# Nanobody mutations at the interface with a VapC family toxin

The target is a type II toxin-antitoxin system VapC family toxin from Lautropia.

Target sequence: MNILCDTHVLLWFLDGQTRRFPAETLGLLMDEGNTLHYSDASIWEIAIKFKQKRPDFPYDPQHTVDALNDQEFLQVPIRLRHILETMKLPAVHGDPFDRLLLAQARADGFLLLTADRRILQYQDVLVRAV

Starting nanobody binder, numbered sequentially along the chain: EVQLVESGGGLVQAGGSLRLFCAASGFTSGYLISAWLRQAPGKRREWVALIYRNGNTAYADSVKDRFTISRDNAKNTVSLQMNSLKPEDTAIYFCARYRRRRFSLWGQGTQVTVSS

Co-folded model of the target and the binder:
Amino acid sequence: MNILCDTHVLLWFLDGQTRRFPAETLGLLMDEGNTLHYSDASIWEIAIKFKQKRPDFPYDPQHTVDALNDQEFLQVPIRLRHILETMKLPAVHGDPFDRLLLAQARADGFLLLTADRRILQYQDVLVRAV
Amino acid sequence: EVQLVESGGGLVQAGGSLRLFCAASGFTSGYLISAWLRQAPGKRREWVALIYRNGNTAYADSVKDRFTISRDNAKNTVSLQMNSLKPEDTAIYFCARYRRRRFSLWGQGTQVTVSS
Repeated sequence: MNILCDTHVLLWFLDGQTRRFPAETLGLLMDEGNTLHYSDASIWEIAIKFKQKRPDFPYDPQHTVDALNDQEFLQVPIRLRHILETMKLPAVHGDPFDRLLLAQARADGFLLLTADRRILQYQDVLVRAV
Repeated sequence: EVQLVESGGGLVQAGGSLRLFCAASGFTSGYLISAWLRQAPGKRREWVALIYRNGNTAYADSVKDRFTISRDNAKNTVSLQMNSLKPEDTAIYFCARYRRRRFSLWGQGTQVTVSS
């Protein structure tokens, strides 16, 4: 399967926050038969939060990208088609980064693996909650 | 050249305990996860316990609350404490390192046999 991971899933997997995952979800992430992806939108979100210098968000965006590449996650760049796809999403109070991730998953046919159960309401996007 | 060597296997009666050790003979930096896997006769190899560099752990449901993985960085070892052993825990146990979407560095394995 082609899996797009949301920002929290990326960080939790790389940082070993294993209490966040059922063993089944860890098995999904570790299965080499699946192709894992990260979005530039997630890196942008990480960069914004890191710049705020919060003690509870120590994730350097460059170190995160290096770790993702080392673990063979594939980059999904933000394209105009993804931005325009966000206009087709229902009006939902949501983080613009989450909306763009949904749009990328919809446009490019990813399974979206997300920590946010509110995203499960989309019918025409394959979404799995952690 | 890095080598992993498992030890501590053996025969134990059901309900008993056993501790496995995995020693590394060289640098093992760059691996995301250290893990124990097992392969029972006629079955595929499956992971049972894993530990990240930061010390966080995860367990397969079949061994949760009975097995404990730990790491001793000074001795360059990873161990698996196995309590309340059951006949279905009978297998060859391997230690391995996970990097780049796969378990890529393996030991030769140690046999654990649990009699009823």

All complexes described here are computed models, so every binding outcome is a prediction rather than a measurement.

## The binder loops around target Met30 and Thr18

In trial 1, Asn54→Asp/Tyr98→Arg/Arg99→Leu ranks far worse than the starting design, which remains the incumbent. Originally, binder Asn54 hydrogen-bonds to the backbone of target Asp15, Tyr98 rests against target Met30 and hydrogen-bonds to its backbone, and Arg99 forms a salt bridge with target Asp70. The mutant cannot be placed reliably on the target. Like charges near Asp15, a charge beside nonpolar Met30 and removal of the salt bridge are all possible causes.

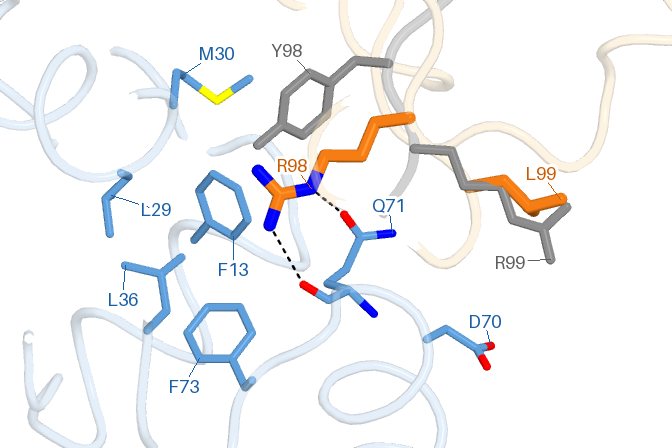
Binder mutations Tyr98→Arg and Arg99→Leu near target Met30, Asp70 and Gln71, with old side chains in gray, new ones in orange and target residues in blue. These views use one predicted model apiece and draw its polar contacts as dashes; the text counts only contacts that most of the models share.

Trial 2 tests Ile33→Val in CDR1, and the ranking is essentially unchanged. Binder Ile33 lies against target Met30, which the shorter valine only grazes. Elsewhere, binder Arg101 gains contact with target Glu72, while Arg100 loses its backbone hydrogen bond to target Gln71. The isoleucine contact may contribute little, and the mutation is not kept.

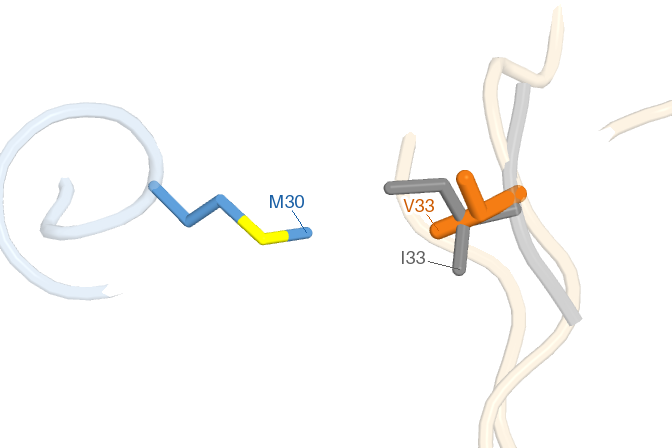
Binder Ile33→Val beside target Met30.

Ala58→Val, in trial 3, is predicted to weaken binding greatly. This CDR2 residue keeps its contact with target Thr18 and now also reaches target Leu26, but binder Tyr98 loses its hydrogen bond to the target Met30 backbone. A branched side chain may be too bulky here, shifting the binder enough to disturb a separate loop.

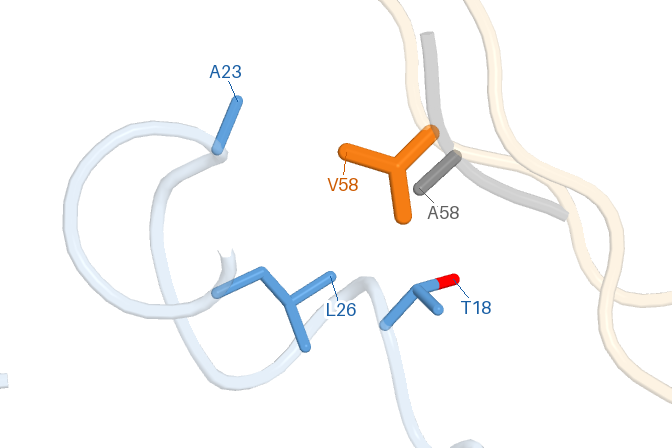
Binder Ala58→Val with target Thr18, Ala23 and Leu26.

## The patch around target Phe13

With Leu32→Trp, trial 4 ranks about level with the incumbent. Binder Leu32, in CDR1, contacts target Phe13 and Gln71. Tryptophan retains both, extends to target Leu14 and hydrogen-bonds to its backbone. The contacts do not explain why these additions bring no advantage, and leucine stays.

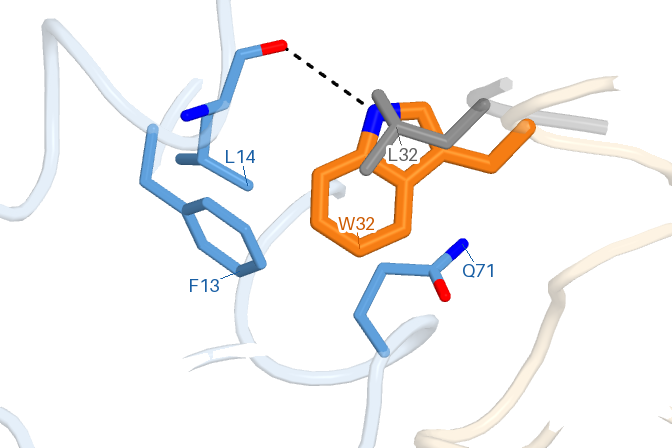
Binder Leu32→Trp with target Phe13, Leu14 and Gln71.

Trial 5 combines Gly30→Ile/Tyr59→Phe/Tyr98→Glu and ranks far worse. In the incumbent, binder Gly30 and Tyr59 only skim target Asp70 and Ala23, respectively, whereas Tyr98 engages both the side chain and backbone of target Met30. No dependable binding arrangement emerges for the mutant. Replacing that aromatic ring with a carboxylate is a plausible cause, although the other mutations could contribute.

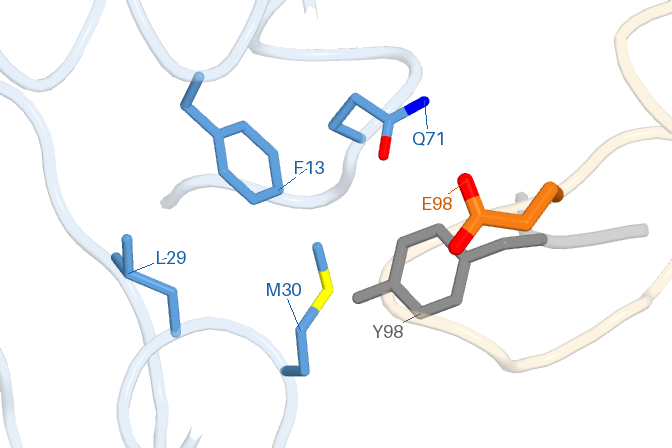
Binder Tyr98→Glu near target Phe13, Leu29, Met30 and Gln71.

A large loss of binding is predicted for Tyr52→Leu in trial 6. Binder Tyr52, in CDR2, lies across target Phe13, Gly16 and Thr18 and hydrogen-bonds to the Phe13 backbone. With leucine, the position of the binder on the target becomes uncertain. Leucine offers neither a flat ring nor a side-chain hydrogen-bond donor, suggesting that hydrophobicity alone is insufficient here.

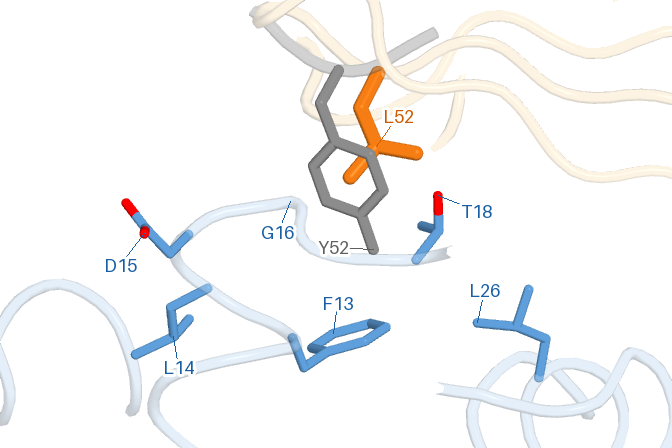
Binder Tyr52→Leu near target Phe13, Gly16 and Thr18.

In trial 7, Ile33→Leu/Asn56→His/Arg102→Leu also ranks far below the incumbent. Binder His56 preserves the asparagine's contact and hydrogen bond with the backbone at target Gly16, but Leu33 largely withdraws from target Met30. Binder Leu102 still touches target Glu32 but cannot form the arginine's salt bridge. The salt bridge from binder Arg100 to target Glu72 and the contact of binder Phe103 with Met30 also disappear. Poorer charge pairing may matter, but no single mutation can be held responsible.

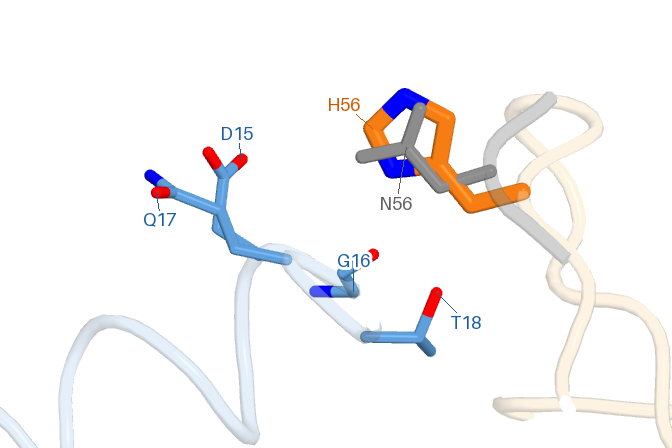
Binder Asn56→His beside target Asp15, Gly16, Gln17 and Thr18.

Trial 8, Ile33→Phe/Tyr52→Trp/Tyr98→Trp, ranks far better and becomes the incumbent, with all three mutations carried forward. Binder Phe33 spans target Phe13 and Met30, where isoleucine reached only Met30. Binder Trp52 keeps the tyrosine's interactions and adds contact with target Asp15, while Trp98 stays against Met30 without the former backbone hydrogen bond.

Nearby, the binder Gly30 backbone gains a hydrogen bond to target Gln71, binder Leu32 reaches target Leu14 and framework Trp47 meets target Met30, although binder Arg101 leaves Gln71. Larger rings probably cover this hydrophobic patch more completely, but the trial does not separate their contributions.

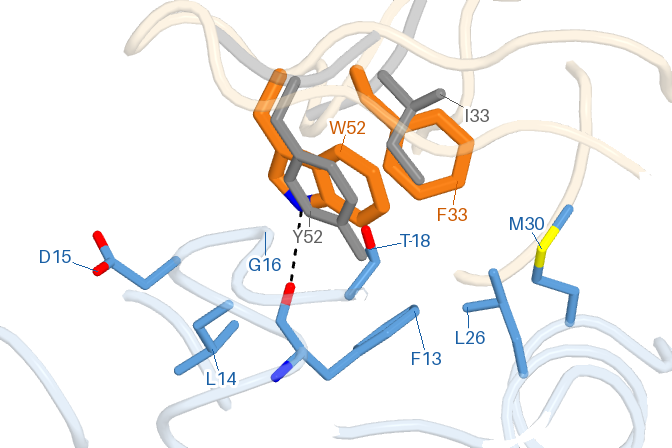
Binder Tyr52→Trp and Ile33→Phe with target Phe13, Asp15, Thr18 and Met30.

Leu32→Phe is predicted to weaken binding in trial 9. Like leucine, the binder's phenylalanine touches target Phe13, Leu14 and Gln71. However, the backbones of binder Gly30 and Arg100 lose their hydrogen bonds to Gln71, and Trp52 leaves target Asp15, while Arg101 regains contact with Gln71. Because tryptophan was tolerated in the starting design, size alone is an unlikely explanation; this ring may fit poorly among the new neighbours.

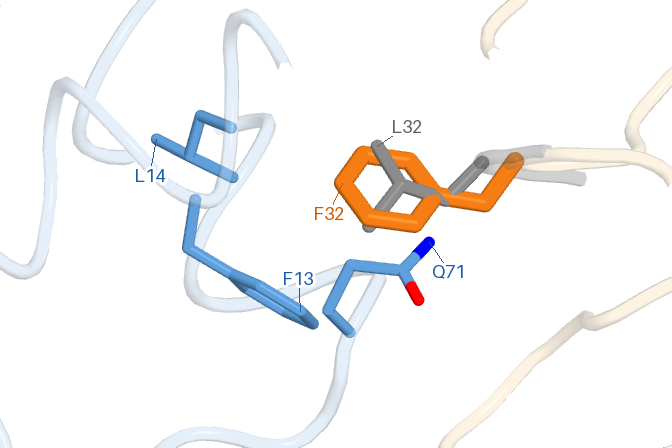
Binder Leu32→Phe with target Phe13, Leu14 and Gln71.

## The surface from target Met30 to Glu72

Trial 10 introduces Trp98→Ala, which ranks far worse. The CDR3 contact between this residue and target Met30 vanishes, leaving only a faint approach to target Gln71. Binder Gly30 loses its hydrogen bond to Gln71, and binder Trp52 and Asn54 lose interactions with target Asp15, though Asn56 gains a hydrogen bond to the target Gly16 backbone. The large ring appears both to cover Met30 and to steady the wider interface.

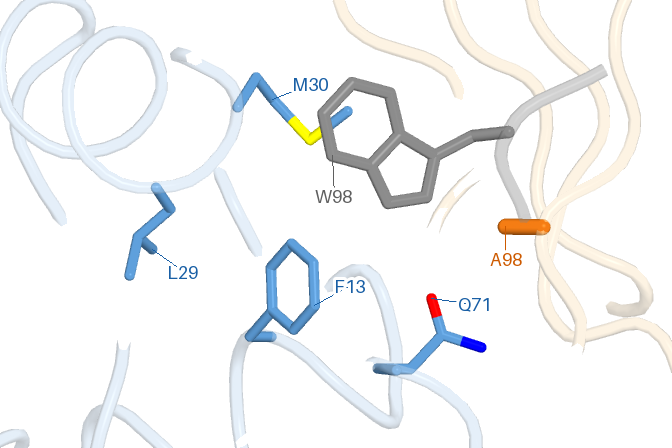
Binder Trp98→Ala near target Phe13, Leu29, Met30 and Gln71.

For Leu50→Gly, trial 11 predicts weaker binding. Binder Leu50, in CDR2, sits against target Met30, whereas glycine makes no persistent contact. Binder Trp98 gains contact with target Phe13 and a hydrogen bond to the Met30 backbone, and Arg100 settles against target Gln71 as Leu32 leaves it. These adjustments apparently fail to make up for the gap beside the methionine.

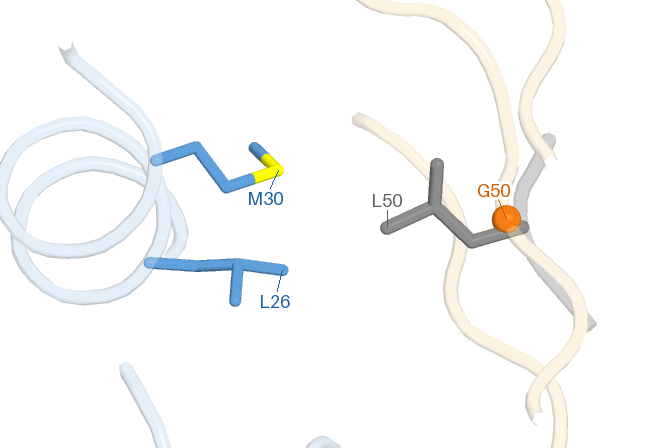
Binder Leu50→Gly beside target Leu26 and Met30.

The CDR1 combination Gly30→Gln/Leu32→Pro/Phe33→Asn ranks much worse in trial 12. Binder Gln30 and Pro32 make no lasting target contacts, and Asn33 only brushes target Gln71. The loop thus gives up its hydrogen bond to Gln71 and its cover of target Phe13, Leu14 and Met30, which binder Trp47 also leaves. Binder Arg99 forms a salt bridge with target Asp70 and Arg100 leans against Gln71, but these seem poor replacements for the hydrophobic contacts.

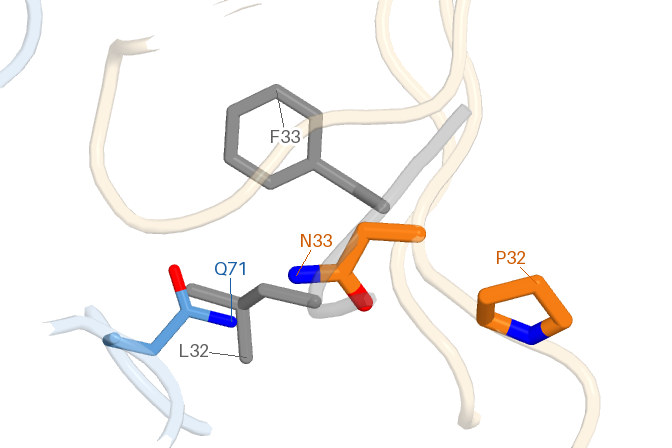
Binder Leu32→Pro and Phe33→Asn near target Gln71, with the old binder superimposed on the new pose.

In trial 13, Phe33→Leu/Leu50→Glu/Arg100→Gly is predicted to weaken binding sharply, and the model yields no trustworthy complex. The mutations remove the binder ring spanning target Phe13 and Met30, put a charge in place of a nonpolar Met30 contact, and eliminate the side chain that pairs with target Glu72. Any of these could contribute.

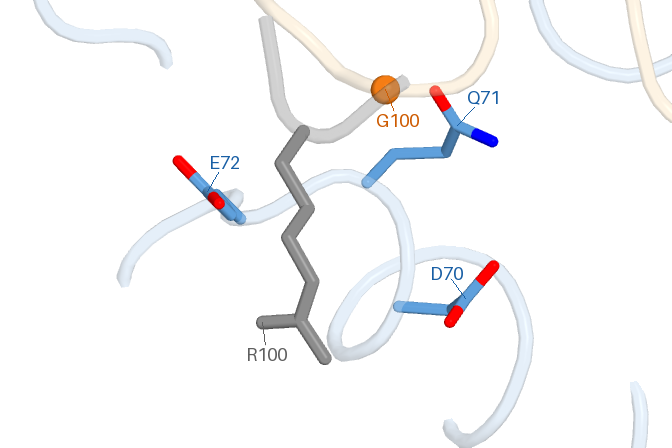
Binder Arg100→Gly near target Asp70, Gln71 and Glu72.

## CDR2 and CDR1 beside target Phe13

Trial 14, the reversion Trp52→Tyr, ranks better and becomes the incumbent. Binder Tyr52 keeps the contacts with target Phe13, Gly16 and Thr18 and the hydrogen bond to the Phe13 backbone, giving up only target Asp15. Binder Asn54 and Asn56 each lose a hydrogen bond to Asp15, and Asn56 trades close packing at Gly16 for a hydrogen bond to its backbone. Binder Trp47 gains contact with target Ala23, and Trp98 with Phe13.

The smaller ring may let the binder seat more comfortably. Tryptophan at position 52 is therefore unnecessary for the gain in trial 8, which can be assigned to Phe33 and Trp98 as a pair.

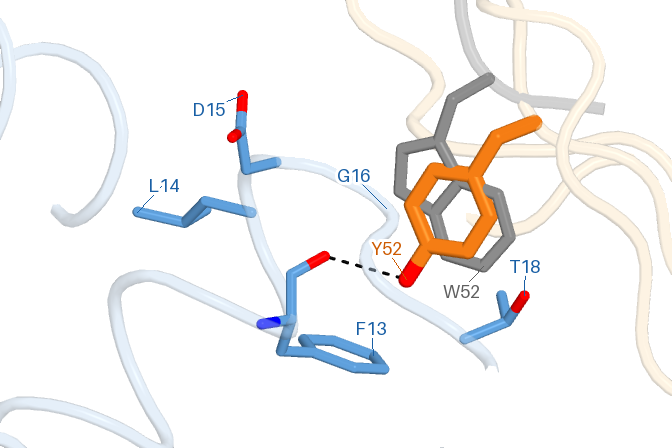
Binder Trp52→Tyr with target Phe13, Asp15, Gly16 and Thr18.

Phe33→Met ranks far worse in trial 15. The binder's methionine still touches target Phe13 and Met30, but Gly30 loses its hydrogen bond to target Gln71, and Trp98 loses both its hydrogen bond to the Met30 backbone and its contact with target Leu36. New interactions join binder Trp98 to Gln71 and binder Arg101 to target Glu72. A rigid ring may brace the neighbouring residues in a way that a flexible chain cannot.

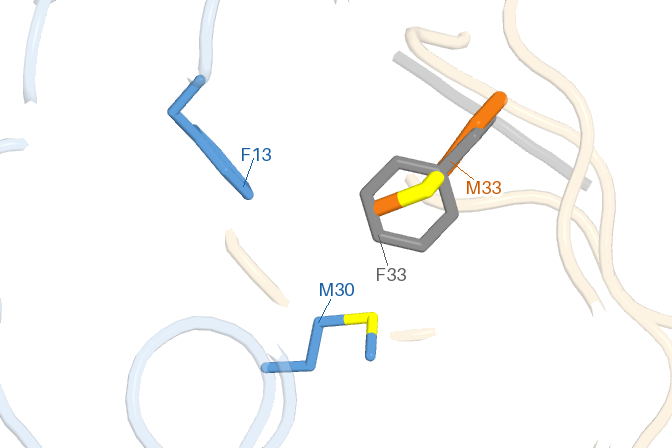
Binder Phe33→Met with target Phe13 and Met30.

## The interface as a whole

The best design overall comes from trial 14. It differs from the start only by Ile33→Phe/Tyr98→Trp, ranks far better, and has a confidently modelled interface.

Final binder sequence: EVQLVESGGGLVQAGGSLRLFCAASGFTSGYLFSAWLRQAPGKRREWVALIYRNGNTAYADSVKDRFTISRDNAKNTVSLQMNSLKPEDTAIYFCARWRRRRFSLWGQGTQVTVSS

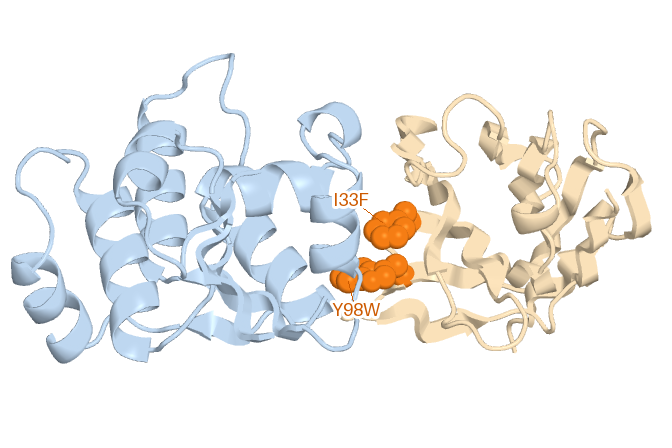
The final complex, with the target in pale blue, the binder in pale orange and the side chains that differ from the start as orange spheres.

The predictions favor aromatic cover of target Phe13 and Met30. Binder Phe33 and Trp98 each touch both, with Trp98 also hydrogen-bonding to the Met30 backbone. Nonpolar Leu50 helps enclose Met30 alongside binder Trp47 and Phe103. Position 52 favors a ring that can donate a hydrogen bond to the target Phe13 backbone, tyrosine ahead of tryptophan. Leucine suffices at binder position 32, and small alanine suits position 58 beside target Thr18.

At the rim, the best model retains hydrogen bonds from CDR2 to target Asp15, Gly16 and Thr18, backbone hydrogen bonds from binder Gly30 and Arg100 to target Gln71, and the salt bridge between Arg100 and target Glu72, though none is tested in isolation.

The predictions disfavor stripping the side chain from binder position 50 or 98, replacing the ring at 33 or 52 with a nonaromatic chain, and placing valine at 58 or phenylalanine at 32. Charges facing target Met30 also fare badly, although they appear only in combined mutations. Added contacts alone do not ensure stronger predicted binding, and the favored side chains seem to be those that fill the hydrophobic patch while leaving their neighbours well seated.